# Design review: a minibinder against a Pseudomonadota heme-binding protein

The target was a heme-binding protein from Pseudomonadota.

Target sequence: MELPTKKVLTLEAAKAAMAACEATANRNGWKVVIAIVDDGGHAILVQRLDGTQWSSIDTALGKARAAIAWKRPTRLLEEMVNTGRTSFLSVPGPFAFLQGAVPVETGGQVIGAIGVSGVKASDDEIVAIAGAAVIT

Starting binder sequence: GEKILDKNLDRTLADVARSLAMIRSYGSKYSGEMEKLRKEIAKMYKELAKLLVLESNIKKLSKKEKKELKKREKKLAKQIKKAKKKVKKAAQ

Predicted starting complex, target first:
């Protein structure tokens, strides 16, 4: 029996993604927490930009955890809840089913996620996308 | 600080990246064409980051350097438009 291999989201790659997130947030004046998690949902990096409310810390982590757990942008998970599947909220977490997180992919394989919280959810997502996009 | 780059560049590029990711996520099809587009978008983000660093130091830029910054922005905006069209075609 030969088991498959998987790629690992390394600290070096996470640092590159974090730098892109930070540049995007700073250019727009957005005060956010940026959380990058591995494929098990465990934090690799968490960065709170100065001035960001502390409630964004666990929210960013919860968004990132949800994105990797369902391997999709949390915008889609939020849409599912908002269009009527409120039983989804009973899934044991902690998860934040709120827009602002996206998976990190390489070669078609989801290897982690980035979650962002602190400003409008759609702007949080712009920051997350900027980070995820630099990993190819 | 002074901002001469189009404030919508990062939003526009994010929209293109989001659209490509959604196609790959729902289509269940991974292709070399989509991977090529993903790498093109990554290069656009790298260029945008360089432009943002230059813009943050705009007071130290000469008139020539500011003109070159605007020229690179126009080139990047054109690349983003082309990528947007490619992603739209991939969605059909």
């Amino acid at each position: 029996m030969e088991l498959p291999t998987k790629k690992v989201l390394t600290l070096e790659a996470a640092k590159a993604a974090m730098a892109a997130c930070e540049a995007t947030a700073n250019r727009n004046g957005w005060k956010v927490v940026i959380a990058i998690v591995d494929d098990g949902g465990h934090a690799i990096l968490v960065q709170r930009l100065d001035g960001t409310q502390w409630s964004s810390i666990d929210t960013a982590l919860g968004k990132a955890r949800a994105a990797i757990a369902w391997k999709r942008p949390t915008r889609l998970l939020e849409e599912m809840v908002n269009t009527g599947r409120t039983s989804f909220l009973s899934v044991p977490g902690p998860f934040a089913f709120l827009q602002g997180a996206v998976p990190v992919e390489t070669g078609g394989q989801v290897i982690g996620a980035i979650g962002v919280s602190g400003v409008k959810a759609s702007d949080d997502e712009i920051v997350a996308i900027a980070g995820a996009a630099v990993i190819t | 600080g002074e901002k001469i780059l189009d404030k919508n560049l990062d939003r526009t590029l994010a929209d293109v990246a989001r659209s490509l990711a959604m196609i790959r996520s729902y289509g269940s099809k991974y292709s070399g064409e989509m991977e090529k587009l993903r790498k093109e978008i990554a290069k656009m983000y790298k260029e945008l980051a360089k432009l943002l660093v230059l813009e943050s130091n705009i007071k130290k830029l000469s008139k020539k350097e500011k003109k070159e910054l605007k020229k690179r922005e126009k080139k990047l905006a054109k690349q983003i438009k082309k990528a947007k069209k490619k992603v739209k075609k991939a969605a059909q």

Every binding outcome here was computed from a predicted structure, and nothing was measured.

## Trial 1: Arginine 18 to tyrosine

Changing arginine 18 to tyrosine in the binder's first helix raised predicted affinity over the starting design. The arginine had formed a salt bridge with target Glu125 and rested on Ile129, but it also sat near the target's positive Arg75. The tyrosine packed against all three and reached target Pro73. Removing the repulsion and adding a broad ring probably outweighed the lost salt bridge. This design became the baseline.

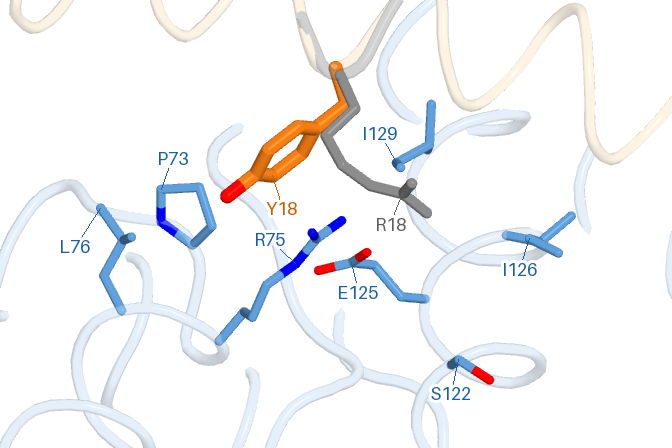
Arginine 18 (gray) to tyrosine (orange), with target residues including Pro73, Arg75, Glu125 and Ile129 in blue. Each close-up shows one of several predicted models, with close polar atoms joined by dashes; a bond that most other predictions lack is treated as absent in the text.

## Trial 2: Alanine 42 to valine

In the second helix, alanine 42 to valine had a strongly negative predicted effect and was discarded. The alanine had lain against target Val134, whereas valine met Thr136. Binder Arg38 also lost its hydrogen bond to the backbone of target Glu105, and binder Lys39 left Thr136. The branched side chain may have been too bulky here, unsettling its neighbours.

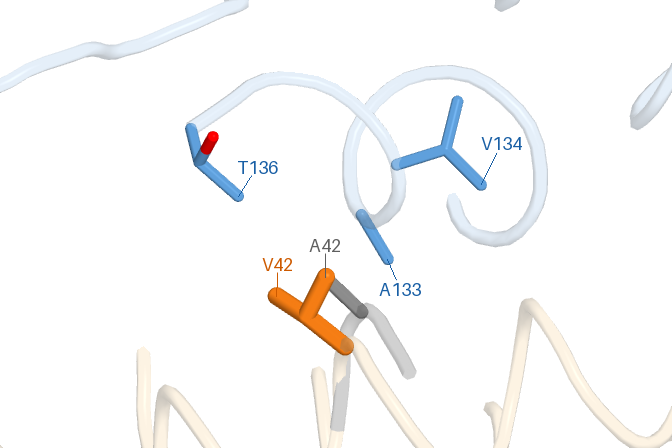
Alanine 42 to valine, beside target Ala133, Val134 and Thr136.

## Trial 3: Arginine 11 to methionine

Predicted affinity was lower after changing arginine 11 to methionine in the first helix, so the baseline stood. Methionine preserved the packing against target Ile126 but could not form the salt bridge to target Asp123. Hydrophobic contact alone apparently did not make up for the missing positive charge.

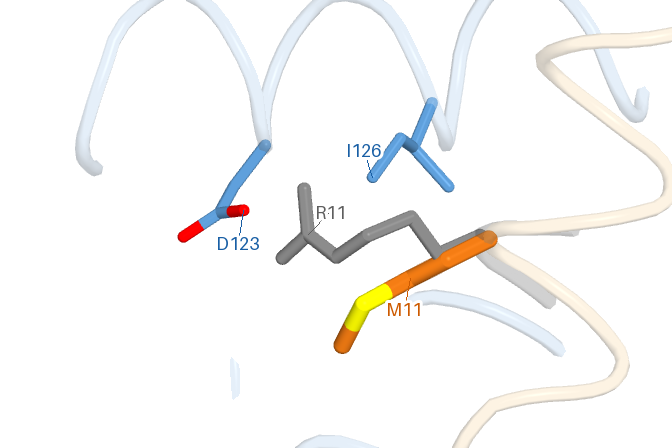
Arginine 11 to methionine, with target Asp123 and Ile126.

## Trial 4: Aspartate 10 to glutamine

Aspartate 10 to glutamine, also in the first helix, gave much lower predicted affinity and was not kept. The aspartate had packed against target Arg27, formed a salt bridge with it and hydrogen-bonded to target Asn28. Neutral glutamine retained only the Asn28 bond, while the binder's positive Lys3 now lay near Arg27. Trading an attraction for a repulsion was a plausible cause.

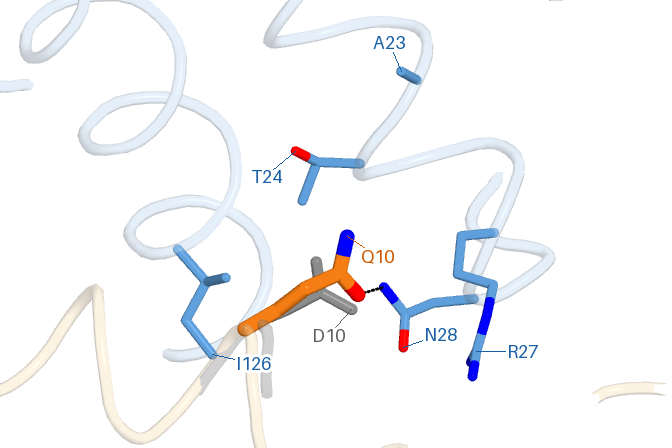
Aspartate 10 to glutamine, near target Thr24, Arg27 and Asn28.

## Trial 5: Aspartate 6 to glutamate

Changing aspartate 6 to glutamate in the binder's N-terminal loop left predicted affinity about the same, and the baseline kept its aspartate. Both residues hydrogen-bonded to target Arg27 through their own backbone, which probably made side-chain length unimportant. Binder Leu5 gained packing against Arg27 without evident benefit.

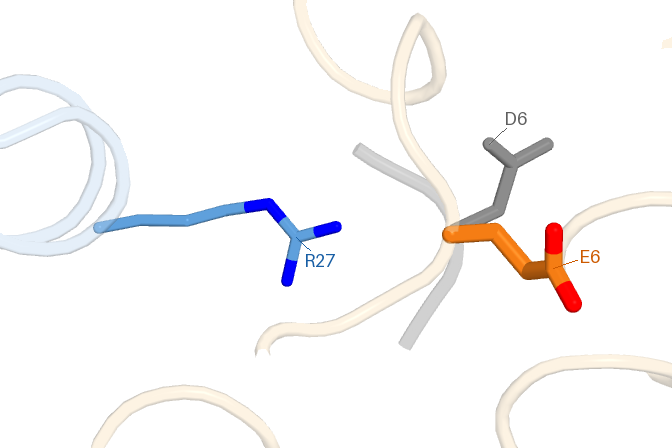
Aspartate 6 to glutamate, next to target Arg27.

## Trial 6: Aspartate 6 to tryptophan and alanine 14 to arginine

This trial combined aspartate 6 to tryptophan in the loop with alanine 14 to arginine in the first helix. The predicted effect was strongly negative, and both were dropped. In the baseline, the backbone of binder Asp6 bonded to target Arg27, and binder Ala14 nestled against target Ile126 and Ile129. The variant could not be placed reliably on the target. A long, charged residue may have crowded those isoleucines, but the two changes were not separated.

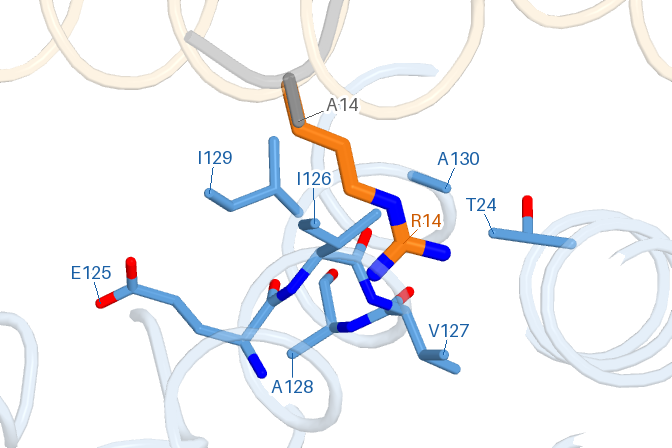
Alanine 14 to arginine, with the variant overlaid on the baseline pose near target Ile126, Ile129 and Ala130.

## Trial 7: Alanine 17 to aspartate and lysine 39 to histidine

Alanine 17 to aspartate in the first helix, together with lysine 39 to histidine in the second, sharply lowered predicted affinity. Neither was retained. Binder Ala17 had grazed target Ile129 and Ala133, and binder Lys39 had leaned on target Thr136. The new binding arrangement was too uncertain to interpret. A carboxylate facing nonpolar residues could have been costly, although the histidine might also have contributed.

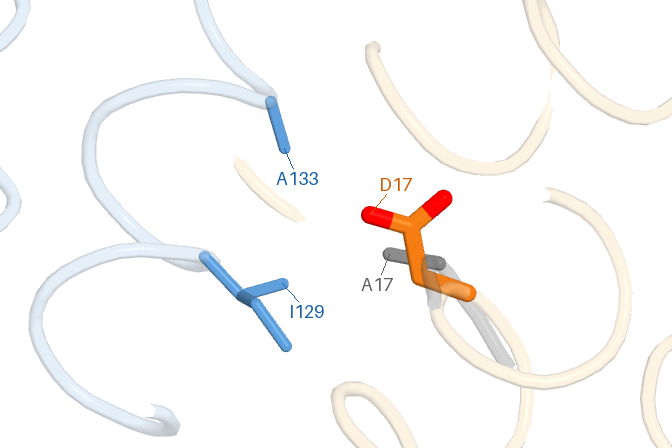
Alanine 17 to aspartate, with target Ile129 and Ala133.

## Trial 8: Leucine 5 to tyrosine and methionine 34 to proline

Pairing leucine 5 to tyrosine in the loop with methionine 34 to proline in the second helix had a negative predicted effect, leaving the baseline in place. Binder position 5 exchanged its backbone hydrogen bond to target Arg27 for packing, and binder Tyr18 lost touch with target Glu125. Neither residue at binder position 34 contacted the target consistently, but proline can disrupt a helix, so either change could have been responsible.

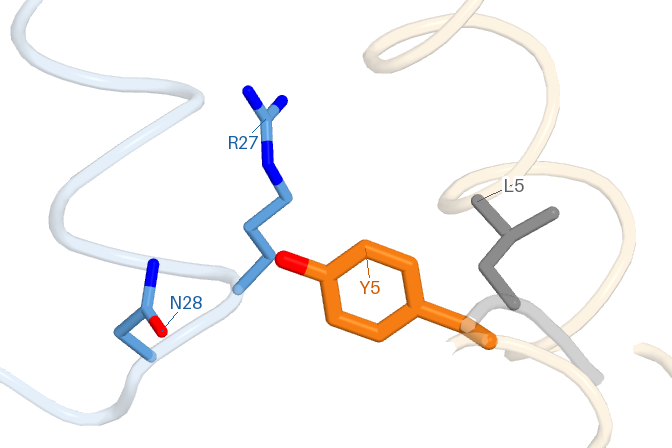
Leucine 5 to tyrosine, beside target Arg27 and Asn28.

## Trial 9: Arginine 11 to lysine

With the change of arginine 11 to lysine, predicted affinity was higher, and the variant became the baseline. Lysine still packed against target Ile126, but the salt bridge to target Asp123 disappeared, as did the contact between binder Tyr18 and target Glu125. These contacts did not explain the gain. Since methionine had also lost the bridge and fared worse, a positive charge may have helped even without a direct pairing.

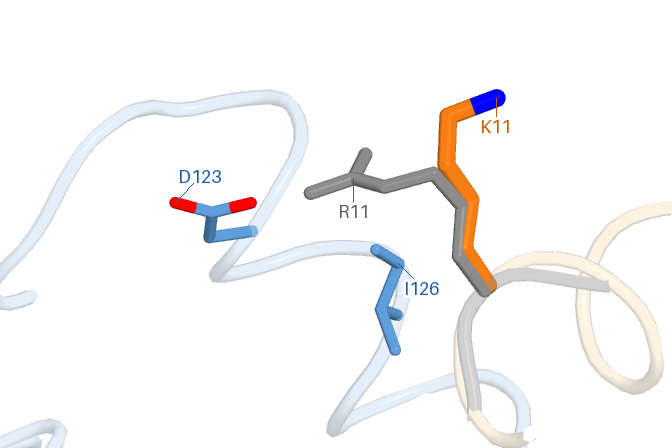
Arginine 11 to lysine, with target Asp123 and Ile126.

## Trial 10: Isoleucine 23 to glycine

Isoleucine 23 to glycine in the first helix lowered predicted affinity and was set aside. Neither residue had a lasting target contact, yet binder Arg38 lost its packing with target Thr136, and binder Tyr45 with target Val134. Glycine may have loosened the helix or removed internal support for the fold.

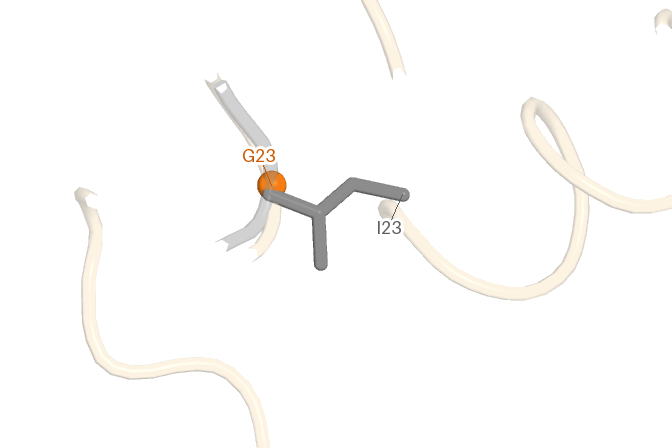
Isoleucine 23 to glycine, with no target residue near enough to be drawn.

## Trial 11: Leucine 9 to glutamate and aspartate 10 to tyrosine

Two adjacent changes in the first helix, leucine 9 to glutamate and aspartate 10 to tyrosine, gave far lower predicted affinity and were rejected. The glutamate lost leucine's faint contact with target Arg27. The tyrosine lay against target Thr24 and Arg27, giving up the Arg27 salt bridge and the Asn28 hydrogen bond. Binder Asp6 also lost its backbone bond to Arg27. A new hydrogen bond from binder Tyr26 to target Arg72 apparently did not compensate, and neither change could be blamed alone.

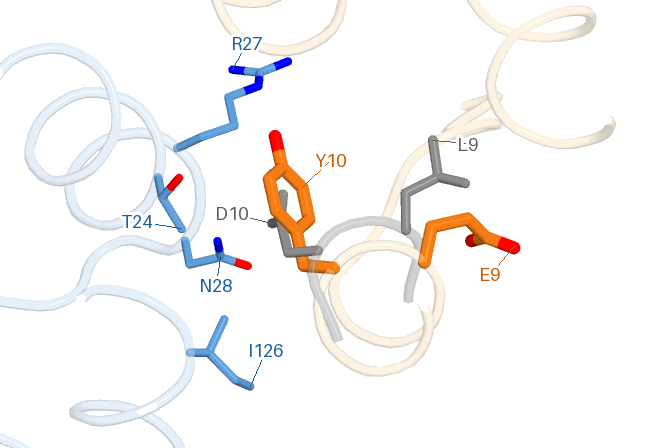
Leucine 9 to glutamate and aspartate 10 to tyrosine, near target Thr24, Arg27 and Asn28.

## Trial 12: Alanine 17 to tyrosine and tyrosine 45 to phenylalanine

Alanine 17 to tyrosine in the first helix and tyrosine 45 to phenylalanine in the second had a positive predicted effect, and both entered the baseline. Binder Tyr17 packed against target Ile129 and Ala133, which alanine had scarcely reached. Binder Phe45 stayed on target Ala130 and Ala133 while exchanging Val134 for Ile129.

Elsewhere, binder Arg38 gained packing with target Ala133 and a hydrogen bond to its backbone, and binder Lys46 met target Val134. Target Arg27 lost its backbone bond from binder Asp6 and its salt bridge with binder Asp10, and binder Met22 left target Pro73. Fuller coverage of the nonpolar helix face probably outweighed these losses, though the credit belonged to the pair.

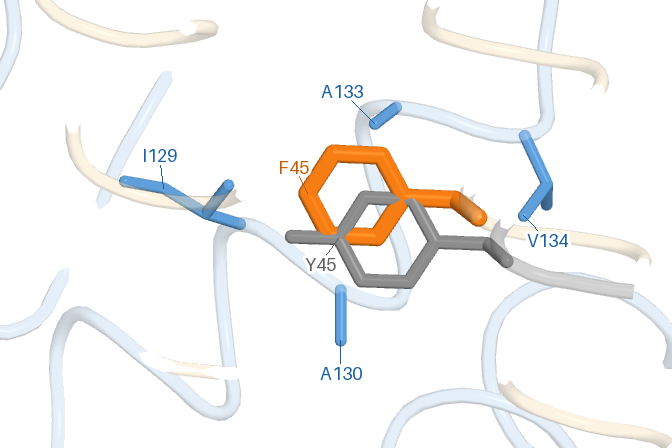
Tyrosine 45 to phenylalanine, with target Ile129, Ala130, Ala133 and Val134.

## Trial 13: Alanine 14 to phenylalanine

Changing alanine 14 to phenylalanine made predicted affinity much lower, so alanine stayed. Its methyl group had fitted against target Ile126 and Ile129, whereas the variant yielded no dependable binding arrangement. Phenylalanine is also nonpolar, which pointed to a lack of room, consistent with the arginine in trial 6.

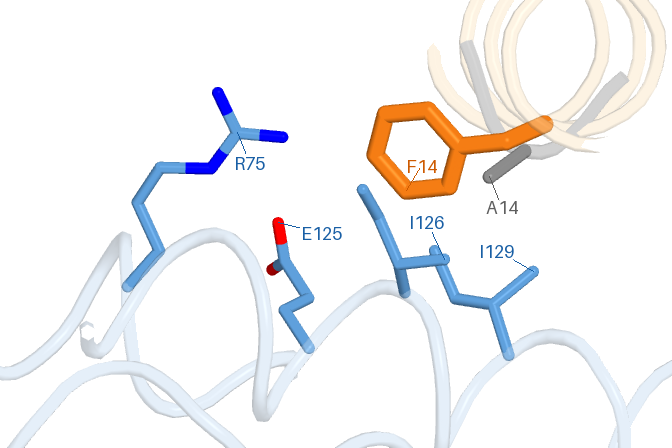
Alanine 14 to phenylalanine, among target Arg75, Glu125, Ile126 and Ile129.

## Trial 14: Leucine 52 to threonine

For leucine 52 to threonine in the second helix, the predicted effect was negative and the baseline was unchanged. Leucine had spanned target Ala23 and Arg27, but the shorter, more polar threonine reached only Arg27. Binder Leu5, Asp6 and Asp10 all gained interactions with that arginine, which seemingly did not offset the reduced hydrophobic packing.

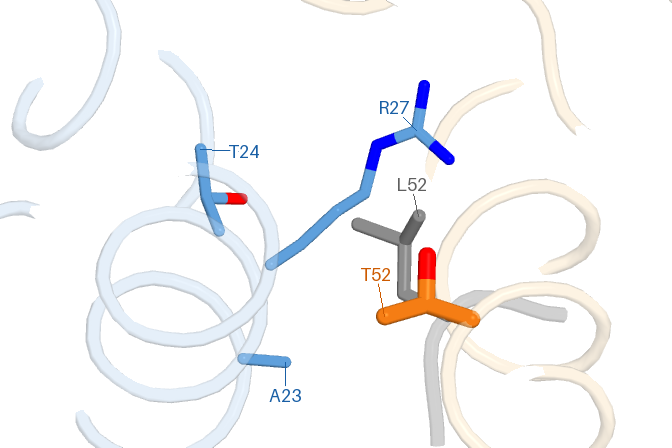
Leucine 52 to threonine, beside target Ala23, Thr24 and Arg27.

## Trial 15: Phenylalanine 45 to isoleucine

Phenylalanine 45 to isoleucine lowered predicted affinity and was not adopted. Isoleucine held on to target Ile129 and Ala133 but lost Ala130, and the binder shifted. Binder Asp15 gained a salt bridge with target Arg75, while binder Tyr17 and Tyr18 reached target Val102 and Leu76, respectively. However, binder Lys3 and Leu5 lost their hydrogen bonds with target Arg27. The flat ring may have seated the binder better than a branched side chain could.

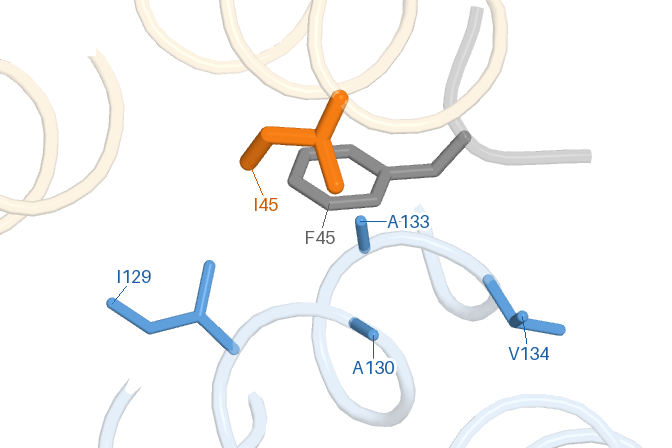
Phenylalanine 45 to isoleucine, with target Ile129, Ala130, Ala133 and Val134.

## Trial 16: Arginine 38 to glycine and lysine 46 to arginine

Arginine 38 to glycine and lysine 46 to arginine, both in the second helix, had a strongly negative predicted effect and were discarded. Glycine lost the hydrogen bonds to the backbone of target Ala133 and Ile135. Binder position 46 left target Val134 to pack against Thr136 and bond to its backbone. The binder moved, bringing its Leu13 onto target Ile129 and Ala130 but pulling its Lys11 and Ala14 off target Ile126. Losing the Arg38 anchor may have allowed this, although glycine's flexibility or the new arginine could also have mattered.

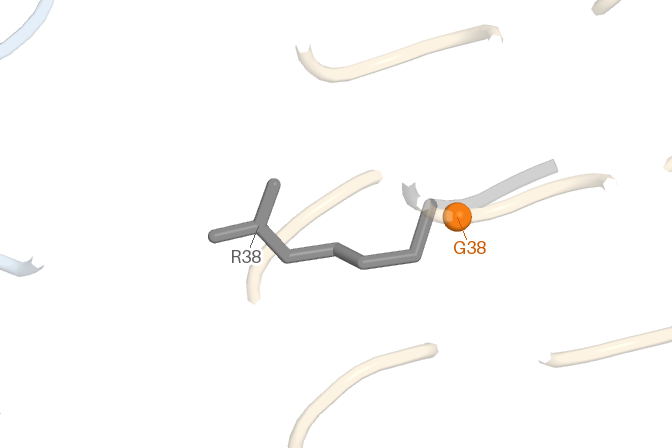
Arginine 38 to glycine, with the baseline binder overlaid on the new pose and no target residue close enough to show.

## Trial 17: Arginine 38 to glutamine

The single change of arginine 38 to glutamine gave lower predicted affinity, and arginine was retained. Glutamine made no consistent contact where arginine had bonded to the backbone of target Ala133 and Ile135. This suggested that arginine's reach and hydrogen-bond donors suited the carbonyls at the end of the target's last helix.

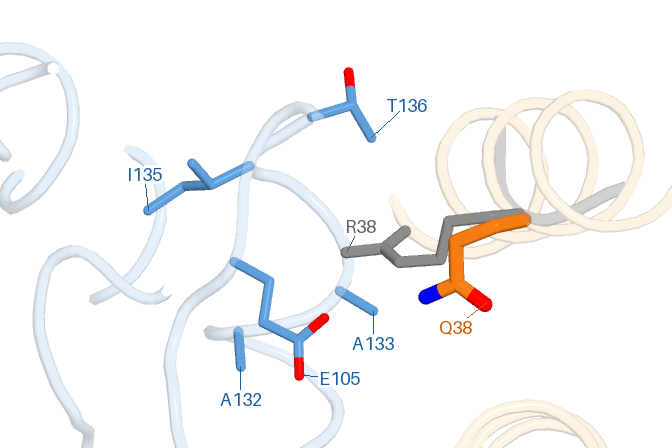
Arginine 38 to glutamine, near target Glu105, Ala133, Ile135 and Thr136.

## Trial 18: Tyrosine 17 to leucine

After the change of tyrosine 17 to leucine, predicted affinity was far lower, so the baseline held. The ring had covered target Ile129 and Ala133, while the leucine variant had no trustworthy placement. Alanine had been tolerated here alongside binder Tyr45, so lost bulk alone was an incomplete explanation. Leucine's branched shape may have fitted poorly, or binder Phe45 may have depended on the tyrosine.

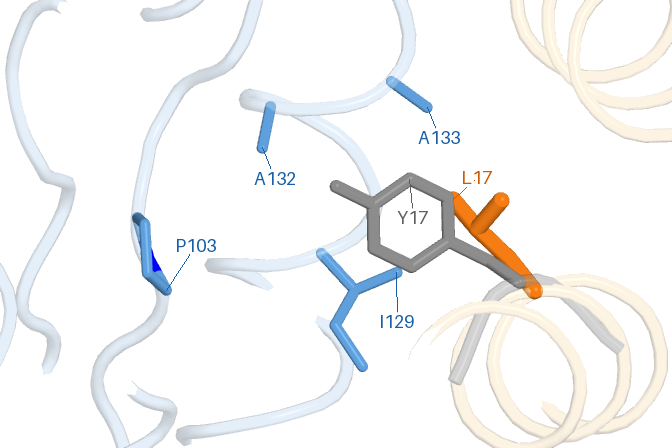
Tyrosine 17 to leucine, with target Pro103, Ile129, Ala132 and Ala133.

## Trial 19: Aspartate 10 to glutamine

Aspartate 10 to glutamine, repeated on the current baseline, left predicted affinity essentially unchanged and was not carried forward. Glutamine kept the hydrogen bond to target Asn28 and added one to the backbone of target Thr24. Binder Arg38 left target Ala133 and, with binder Lys39, packed against target Thr136. Unlike in trial 4, the aspartate had no salt bridge with target Arg27 to lose, which probably explained the milder outcome.

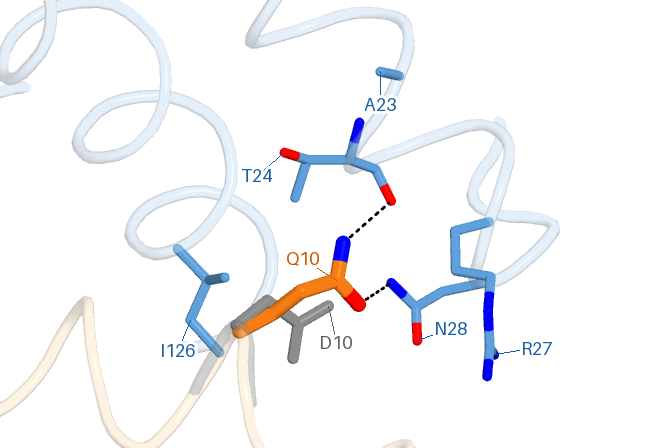
Aspartate 10 to glutamine, beside target Thr24, Arg27 and Asn28.

## The final design

The best design came from trial 12 and had much higher predicted affinity than the start, with a confidently modelled interface. It carried arginine 11 to lysine, alanine 17 to tyrosine, arginine 18 to tyrosine and tyrosine 45 to phenylalanine.

Final binder sequence: GEKILDKNLDKTLADVYYSLAMIRSYGSKYSGEMEKLRKEIAKMFKELAKLLVLESNIKKLSKKEKKELKKREKKLAKQIKKAKKKVKKAAQ

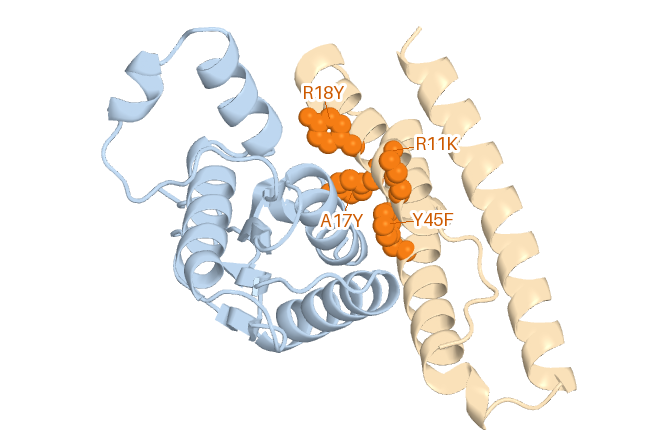
The final complex, with the target in pale blue, the binder in pale orange and side chains that differ from the start as orange spheres.

## What this target wants from a binder

The predictions favored aromatic rings over the target's nonpolar Ile129, Ala130 and Ala133, supplied by binder Tyr17 and Phe45. Beside target Arg75, they preferred tyrosine to arginine at binder position 18. Binder positions 14 and 42 did best as small alanines, and position 11 as lysine against target Ile126.

Around that centre, the models favored binder Arg38 for reaching the target's C-terminal backbone and binder Leu52 for covering target Ala23 and Arg27. Binder position 10 suited a hydrogen-bond partner for target Asn28, with aspartate the safer choice wherever it also paired with Arg27.

The predictions argued against added bulk at binder positions 14 and 42, branched aliphatic replacements for the rings at 17 and 45, loss of charge at 11, and shorter side chains at 38 and 52. Every trial that put glycine or proline into a helix also lowered predicted affinity, even away from the interface, although only the glycine at binder position 23 was tested alone.